Biochemist: The target is a STAS/SEC14 domain-containing protein from Ignavibacteriota: MKEKGMKNREKLDQLEKIKLIEALDLDEETSIRFFARRNDSKKEIQELEMKAEDIISELEKSFNSENKNQSENQKQLISEMLKTRESIELKRNQFISSIYDILTVEQIGRLIVFEKKFRDEIRQVLFDKKRH

The starting nanobody, numbered sequentially, is: EVQLVESGGGLVQPGGSLRLSCAASDYHISIRASGWYRQAPGKGREFVAAISRRGVILYADSVKGRFTISRDNSKNTVYLQMNSLRAEDTAVYYCAADKKDKPFGFYWGQGTQVTVSS

This is the structural model for those sequences.
Amino acid sequence: MKEKGMKNREKLDQLEKIKLIEALDLDEETSIRFFARRNDSKKEIQELEMKAEDIISELEKSFNSENKNQSENQKQLISEMLKTRESIELKRNQFISSIYDILTVEQIGRLIVFEKKFRDEIRQVLFDKKRH
Amino acid sequence: EVQLVESGGGLVQPGGSLRLSCAASDYHISIRASGWYRQAPGKGREFVAAISRRGVILYADSVKGRFTISRDNSKNTVYLQMNSLRAEDTAVYYCAADKKDKPFGFYWGQGTQVTVSS
Repeated sequence: MKEKGMKNREKLDQLEKIKLIEALDLDEETSIRFFARRNDSKKEIQELEMKAEDIISELEKSFNSENKNQSENQKQLISEMLKTRESIELKRNQFISSIYDILTVEQIGRLIVFEKKFRDEIRQVLFDKKRH
Repeated sequence: EVQLVESGGGLVQPGGSLRLSCAASDYHISIRASGWYRQAPGKGREFVAAISRRGVILYADSVKGRFTISRDNSKNTVYLQMNSLRAEDTAVYYCAADKKDKPFGFYWGQGTQVTVSS
């Protein structure tokens, strides 16, 4: 991973944080609680995402292996990937369920919409490299 | 339409202080977030500080404890008090204001130069 990619992720995280505070109309106390819990959730999900990337790497190795009978190894890797994907979605849902003591129902709805729109807009900006 | 005009930049010695101002027109700083970004030569624009509609303040780690963002809604102006300035604070400082109709966009000022040099 390039250092430039890490800088871009940090810039996006800062932008997202500012925009979330505004979109959810957070006060200082709520912001502290919300972002602390969100960071914990992101760490757990990042660990699972790393596991998923390791599984992809092992699958790629299996295609180039000269070892006999890779089919059983590949079955196990595929099963692990599916379980990892399920775990990621479970953690995402658990985060939403966990923040009802911090945010109102309306704010949680706004968070769900915001995350979708934020990702869509970032995708457009990254693909629109021409700025004339 | 929206105009953001920065002022207060200049040349200062290490350890010195400057106060930046950003006066807004056709934009009410009381109803959306505003803040400061900076760009050093040859580098990308980086976040410095922001203040939300409800007064929630964010700082970049590199400036915490040295810089203070504030605003005066009656003057429609946001400020950045910069103390204990260092050479690495040298940059063009830009005022930024949150766009209502672009949930992820900002309006930008033209910038004001801050130079920290012996």

Structural biologist: All the structures and binding effects here come from computation, not measurement.

Biochemist: What does S52→R/R54→K/F106→G do to the nanobody?

Structural biologist: It gives a predicted loss. In CDR2, R52 picks up packing on target I21, but K54 keeps a salt bridge only to target D25, where arginine also reached D27. In CDR3, glycine removes the ring that rested on target L15 and K19. Either sacrifice could matter, and the starting design remains the baseline.

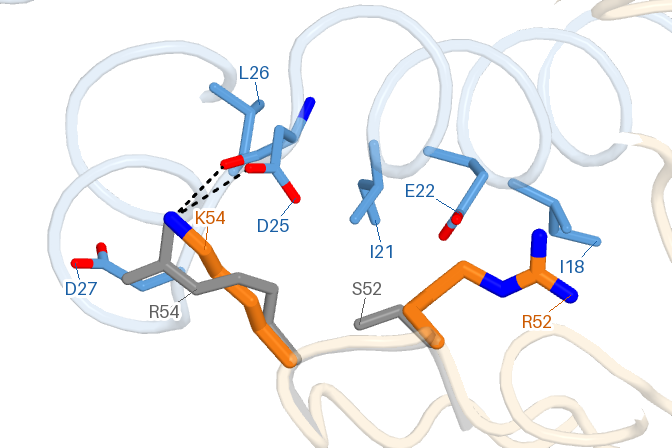
R54→K and S52→R near target I21, D25 and D27, with old side chains gray, new ones orange and target residues blue. In every panel, a dashed line is a polar contact in that particular model; the description keeps to bonds found in a majority of the models.

Biochemist: And V56→L/F104→W/F106→Y?

Structural biologist: A large predicted loss, with no reliable binding mode. V56 in CDR2 sat against target I21, D27 and E28, and F104 in CDR3 against K19, F114, K117, F118 and E121. Every replacement is bigger, so crowding is plausible.

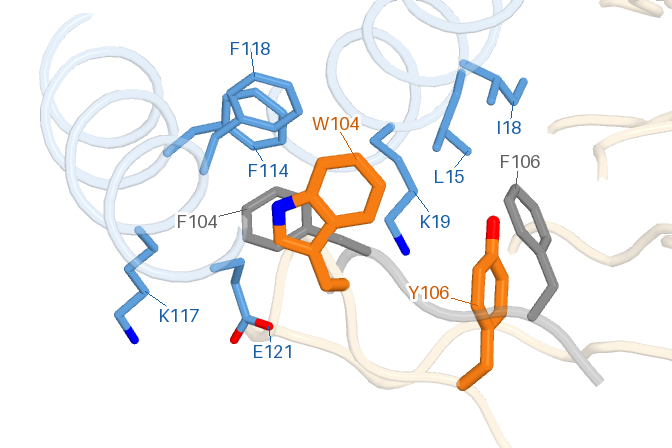
F104→W and F106→Y with target L15, K19, F114 and F118.

Biochemist: What about R32→T/G105→R?

Structural biologist: The prediction is a loss, and the nanobody's placement becomes uncertain. R32 in CDR1 only grazed target E22, while G105 in CDR3 made a backbone hydrogen bond to target K19. An arginine beside that lysine may be repelled.

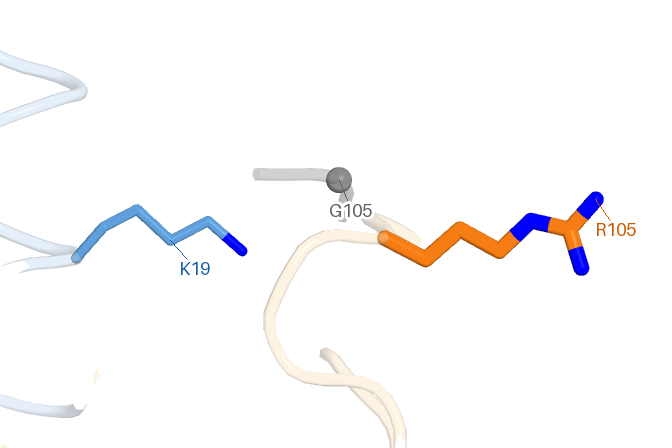
G105→R beside target K19, with the variant overlaid on the earlier pose.

Biochemist: How does I31→T/F104→L fare?

Structural biologist: It brings a predicted gain and becomes the baseline. Position 31 in CDR1 skims target E22 either way. L104 gives up target K19, F114 and K117, keeps F118 and E121, and adds L15, I122 and a backbone hydrogen bond to E121. The branched leucine may fit this hydrophobic patch better than a flat ring, though the mutations aren't tested apart.

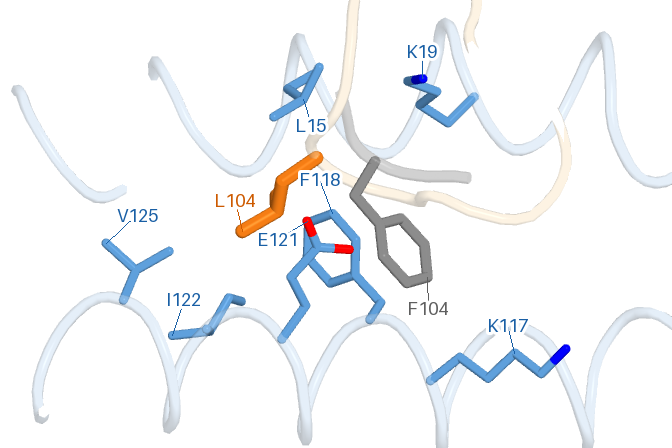
F104→L among target L15, F118, E121 and I122.

Biochemist: From there, L58→S/P103→R?

Structural biologist: That is a large predicted loss, without a convincing docking. L58 in CDR2 covered target K17, I18 and I21, a largely greasy surface that small, polar serine would cover poorly. P103 in CDR3 lay against target F114, K117 and F118, and arginine's effect there can't be separated out.

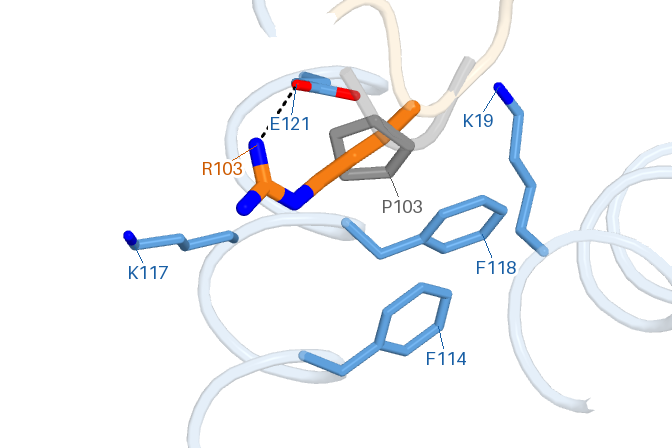
P103→R near target F114, K117 and F118.

Biochemist: Suppose CDR3 takes D98→V/K102→R/G105→S.

Structural biologist: A loss is predicted. R102 gains a salt bridge and S105 a hydrogen bond, both to target E121. But V98 merely leans on target K19, where aspartate paired with its charge, and framework F47 slips off target I18. Those losses may outweigh the additions.

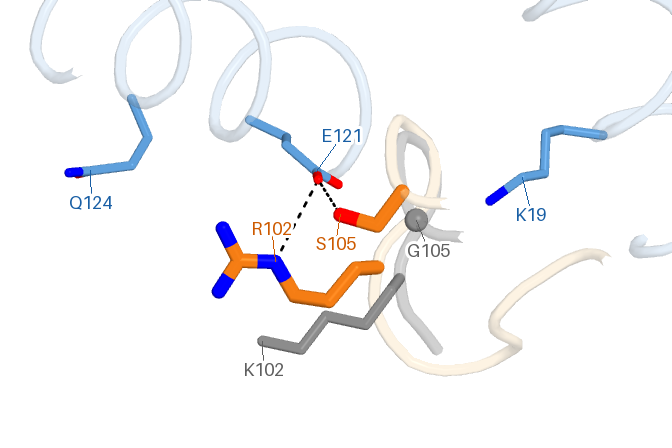
K102→R and G105→S with target K19 and E121.

Biochemist: What happens with R53→K/K102→W?

Structural biologist: Another predicted loss. R53 in CDR2 formed salt bridges with target E22 and D25, while lysine retains only the one to D25. W102 preserves the backbone bond to target K19. Arginine's broad charged head probably spans the acids better.

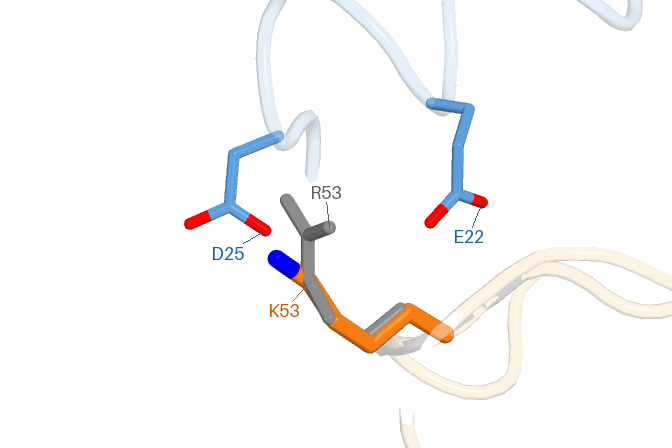
R53→K facing target E22 and D25.

Biochemist: And R32→H/A33→H/D98→W?

Structural biologist: The predicted loss is large, and no dependable pose emerges. A33 in CDR1 nestled against target E22 and bonded to it through the backbone, so histidine may be too bulky. Tryptophan also cannot replace the salt bridge from D98 to target K19.

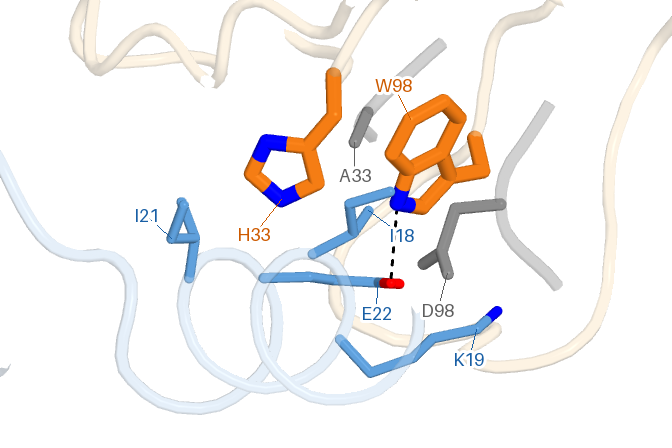
D98→W and A33→H near target K19 and E22.

Biochemist: How about V56→T/L58→I/P103→I?

Structural biologist: A large predicted loss again. T56 adds a hydrogen bond to the backbone of target L26, and I103 a backbone bond to target E121. However, I58 no longer reaches target I18, and A33 loses its bond to target E22. Isoleucine's earlier branch may suit position 58 poorly, but the contacts don't fully explain so big a drop.

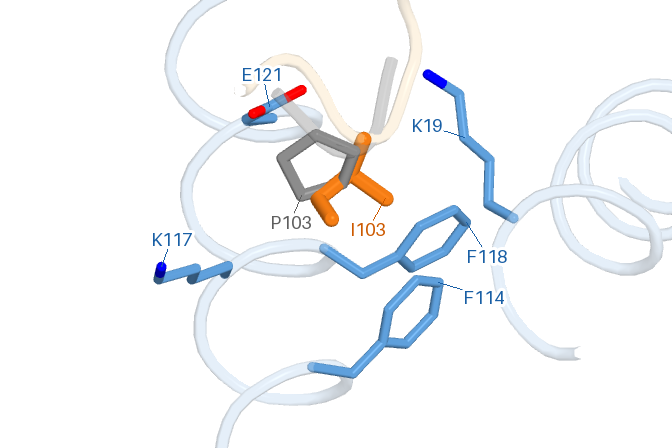
P103→I beside target F114, K117, F118 and E121.

Biochemist: What does R53→Y/L58→V/K102→N give?

Structural biologist: It comes out as a large predicted loss, with the docking unresolved. Tyrosine lacks the charge that paired with target E22 and D25, and valine shortens the reach toward target K17, I18 and I21. K102 bonded through its backbone, so its replacement is a less obvious suspect.

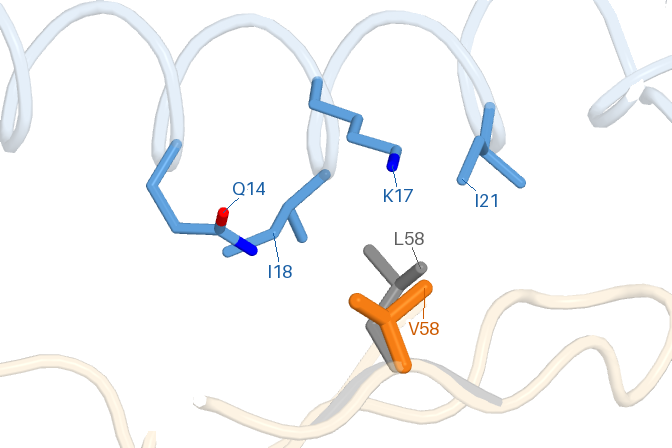
L58→V near target K17, I18 and I21, with the variant superimposed on the earlier pose.

Biochemist: And P103→D/G105→L?

Structural biologist: This pair yields a predicted loss. D103 abandons proline's packing on target F114, K117 and F118 and puts a negative charge near target E121, which likely repels it. L105 keeps the backbone bond to target K19, but L104 loses its own to E121.

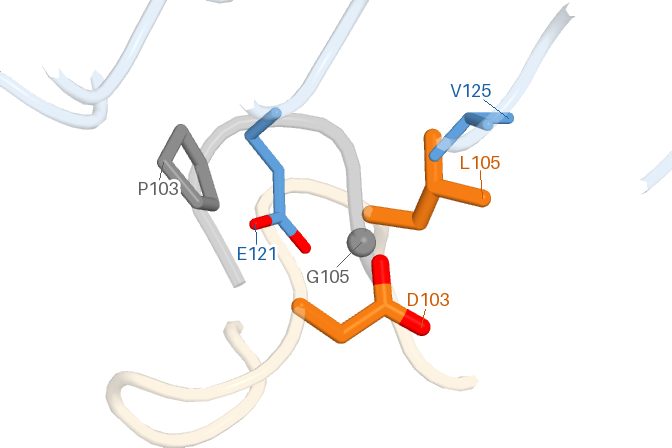
P103→D and G105→L near target E121 and V125, with the old binder overlaid on the new pose.

Biochemist: What about T31→V/P103→K?

Structural biologist: Predicted binding is about unchanged, so the baseline stays. V31 loses a marginal touch on target E22. K103 keeps proline's packing partners, presumably through its long hydrocarbon stem, and adds packing and a backbone bond to target E121. Binder D98 ends up near the like-charged target E22, which may offset that.

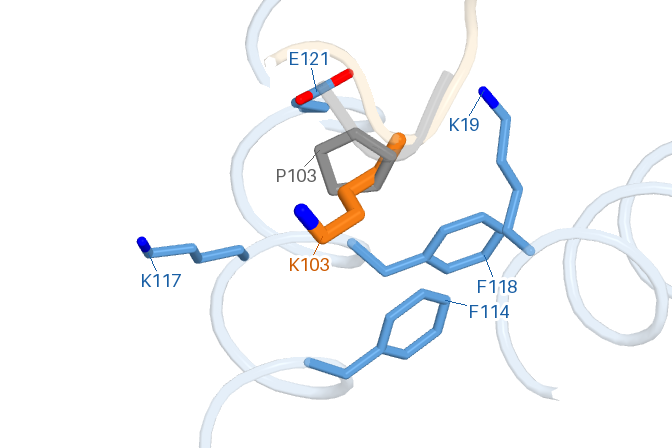
P103→K against target F114, K117, F118 and E121.

Biochemist: And A33→K/R53→N/L58→E?

Structural biologist: These produce a large predicted loss and no trustworthy complex. Lysine may overfill alanine's spot at target E22, asparagine can't form salt bridges with E22 and D25, and glutamate brings charge to hydrophobic I18 and I21. Any of them could be responsible.

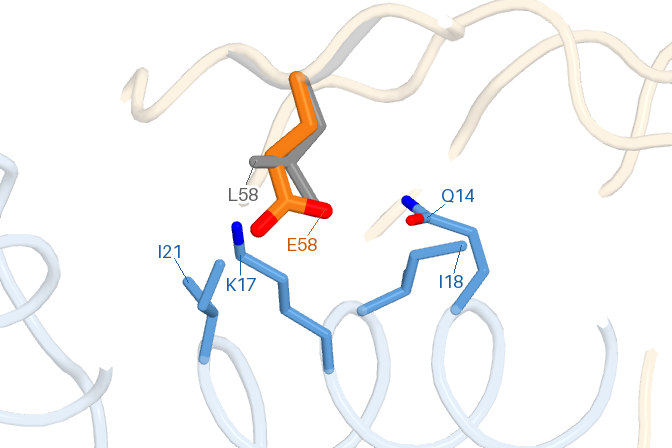
L58→E near target K17, I18 and I21, with the variant placed on the earlier pose.

Biochemist: How does K99→N/P103→L/G105→S do?

Structural biologist: It earns a predicted gain and is the new baseline. In CDR3, N99 makes a backbone hydrogen bond to target K19, which the old lysine hardly met. L103 keeps target F114, K117 and F118 and adds packing and a backbone bond to E121. S105 still bonds to K19, and binder F106 now also reaches target I18. Removing a positive charge near K19 may help, as may leucine's packing, but the credit can't be divided.

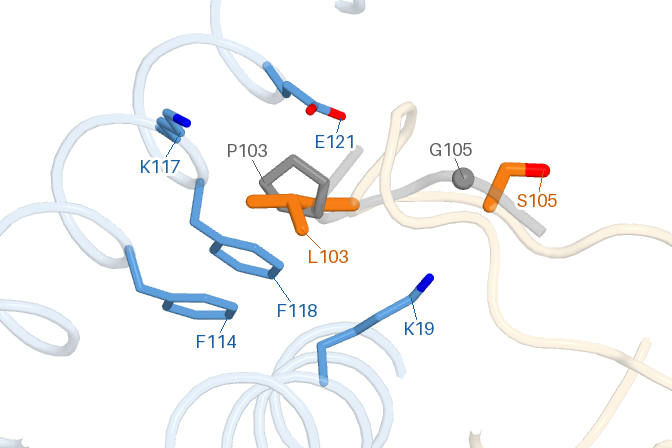
P103→L and G105→S with target K19, F114, F118 and E121.

Biochemist: On that baseline, S52→W/S105→E/F106→E?

Structural biologist: There is essentially no predicted change, so it isn't adopted. W52 packs against target I18, I21 and E22 and bonds to the I18 backbone, where serine made little contact. E105 keeps the bond to target K19, and E106 trades hydrophobic packing for a salt bridge to it. Meanwhile binder A33 and R53 loosen on E22, and L58 leaves I18. The exchanges seem to cancel.

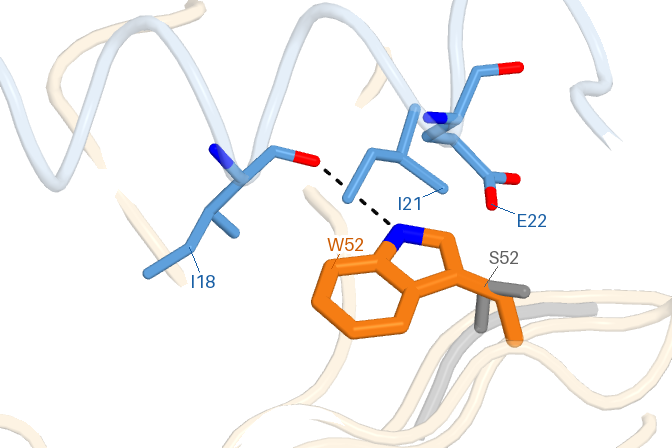
S52→W against target I18, I21 and E22.

Biochemist: What about A33→K/D98→T/N99→H?

Structural biologist: The result is a large predicted loss, with no clear placement. Position 33 again gets a long side chain where alanine fitted against target E22. Threonine removes the charge that paired with target K19, and histidine may disturb the bond N99 made there.

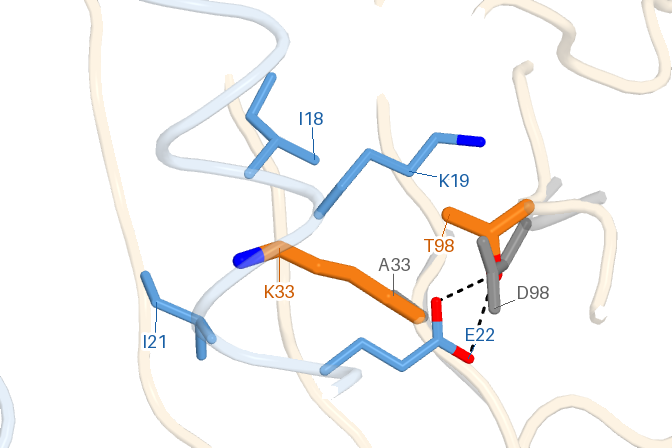
A33→K and D98→T near target K19 and E22.

Biochemist: And S52→T/S105→A/F106→G?

Structural biologist: Here too the predicted loss is large. T52 gains packing on target I21, but A105 loses the backbone bond to target K19, G106 leaves L15, I18 and K19, and binder L104 lets go of L15. Unlike glutamate, glycine offers nothing in exchange for the ring, and its flexibility may unsettle the loop.

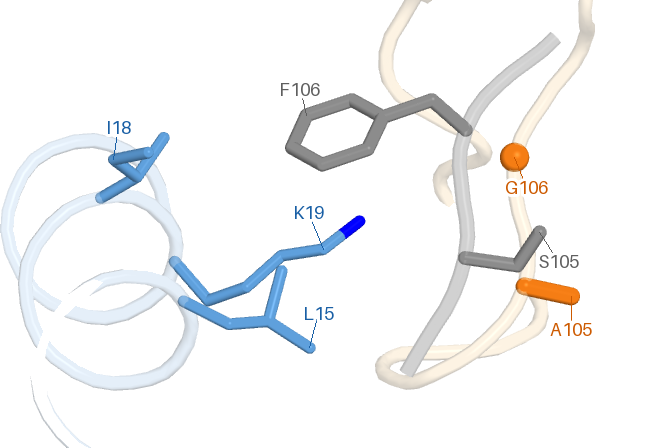
F106→G and S105→A beside target L15, I18 and K19.

Biochemist: What does D98→V/K102→R do?

Structural biologist: It leads to a predicted loss. Binder R102 and L103 gain backbone bonds to target K19, but V98 again replaces a salt bridge with simple packing. This pair has now fallen short on both baselines, which suggests the aspartate's charge matters, although R102 may contribute.

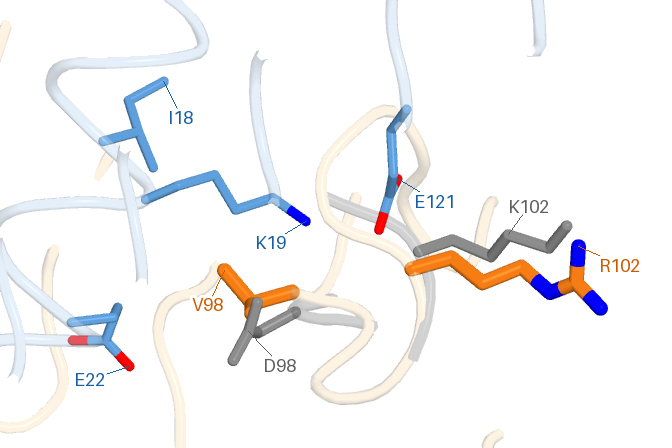
D98→V and K102→R near target K19 and E121.

Biochemist: Which design comes out best overall?

Structural biologist: The one carrying I31→T/K99→N/P103→L/F104→L/G105→S. It shows a large predicted gain over the start, with moderate confidence in the modelled interface.

Its sequence is: EVQLVESGGGLVQPGGSLRLSCAASDYHISTRASGWYRQAPGKGREFVAAISRRGVILYADSVKGRFTISRDNSKNTVYLQMNSLRAEDTAVYYCAADNKDKLLSFYWGQGTQVTVSS

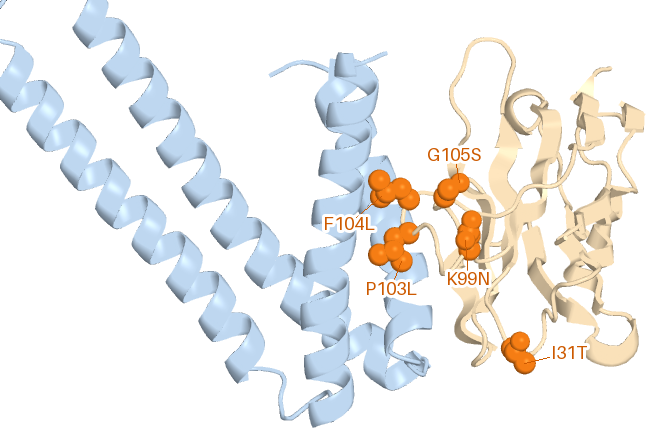
The final complex, with the target pale blue, the binder pale orange and side chains that differ from the start as orange spheres.

Biochemist: So what does this target want from a binder?

Structural biologist: The predictions favor arginines at binder positions 53 and 54 for the target's acidic E22, D25 and D27, and a small alanine at 33 against E22. Along the helix bearing target I18 and I21, they favor hydrophobic cover from F47, V56 and L58. Every candidate replacing L58 shows a large predicted loss, though always alongside other mutations.

For target K19, they favor aspartate at binder position 98 and backbone hydrogen bonds from N99 and S105. Leucines at 103 and 104 suit the surface formed by target L15, F114, F118 and I122 while their backbones bond to E121. Position 106 appears to need a side chain that engages the target, such as phenylalanine.

They disfavor bulk at 33, an acid at 103, glycine at 106, and giving up the salt bridges at 53, 54 or 98. Since the mutations come in groups, these preferences remain inferences, and added contacts often fail to make up for the ones lost.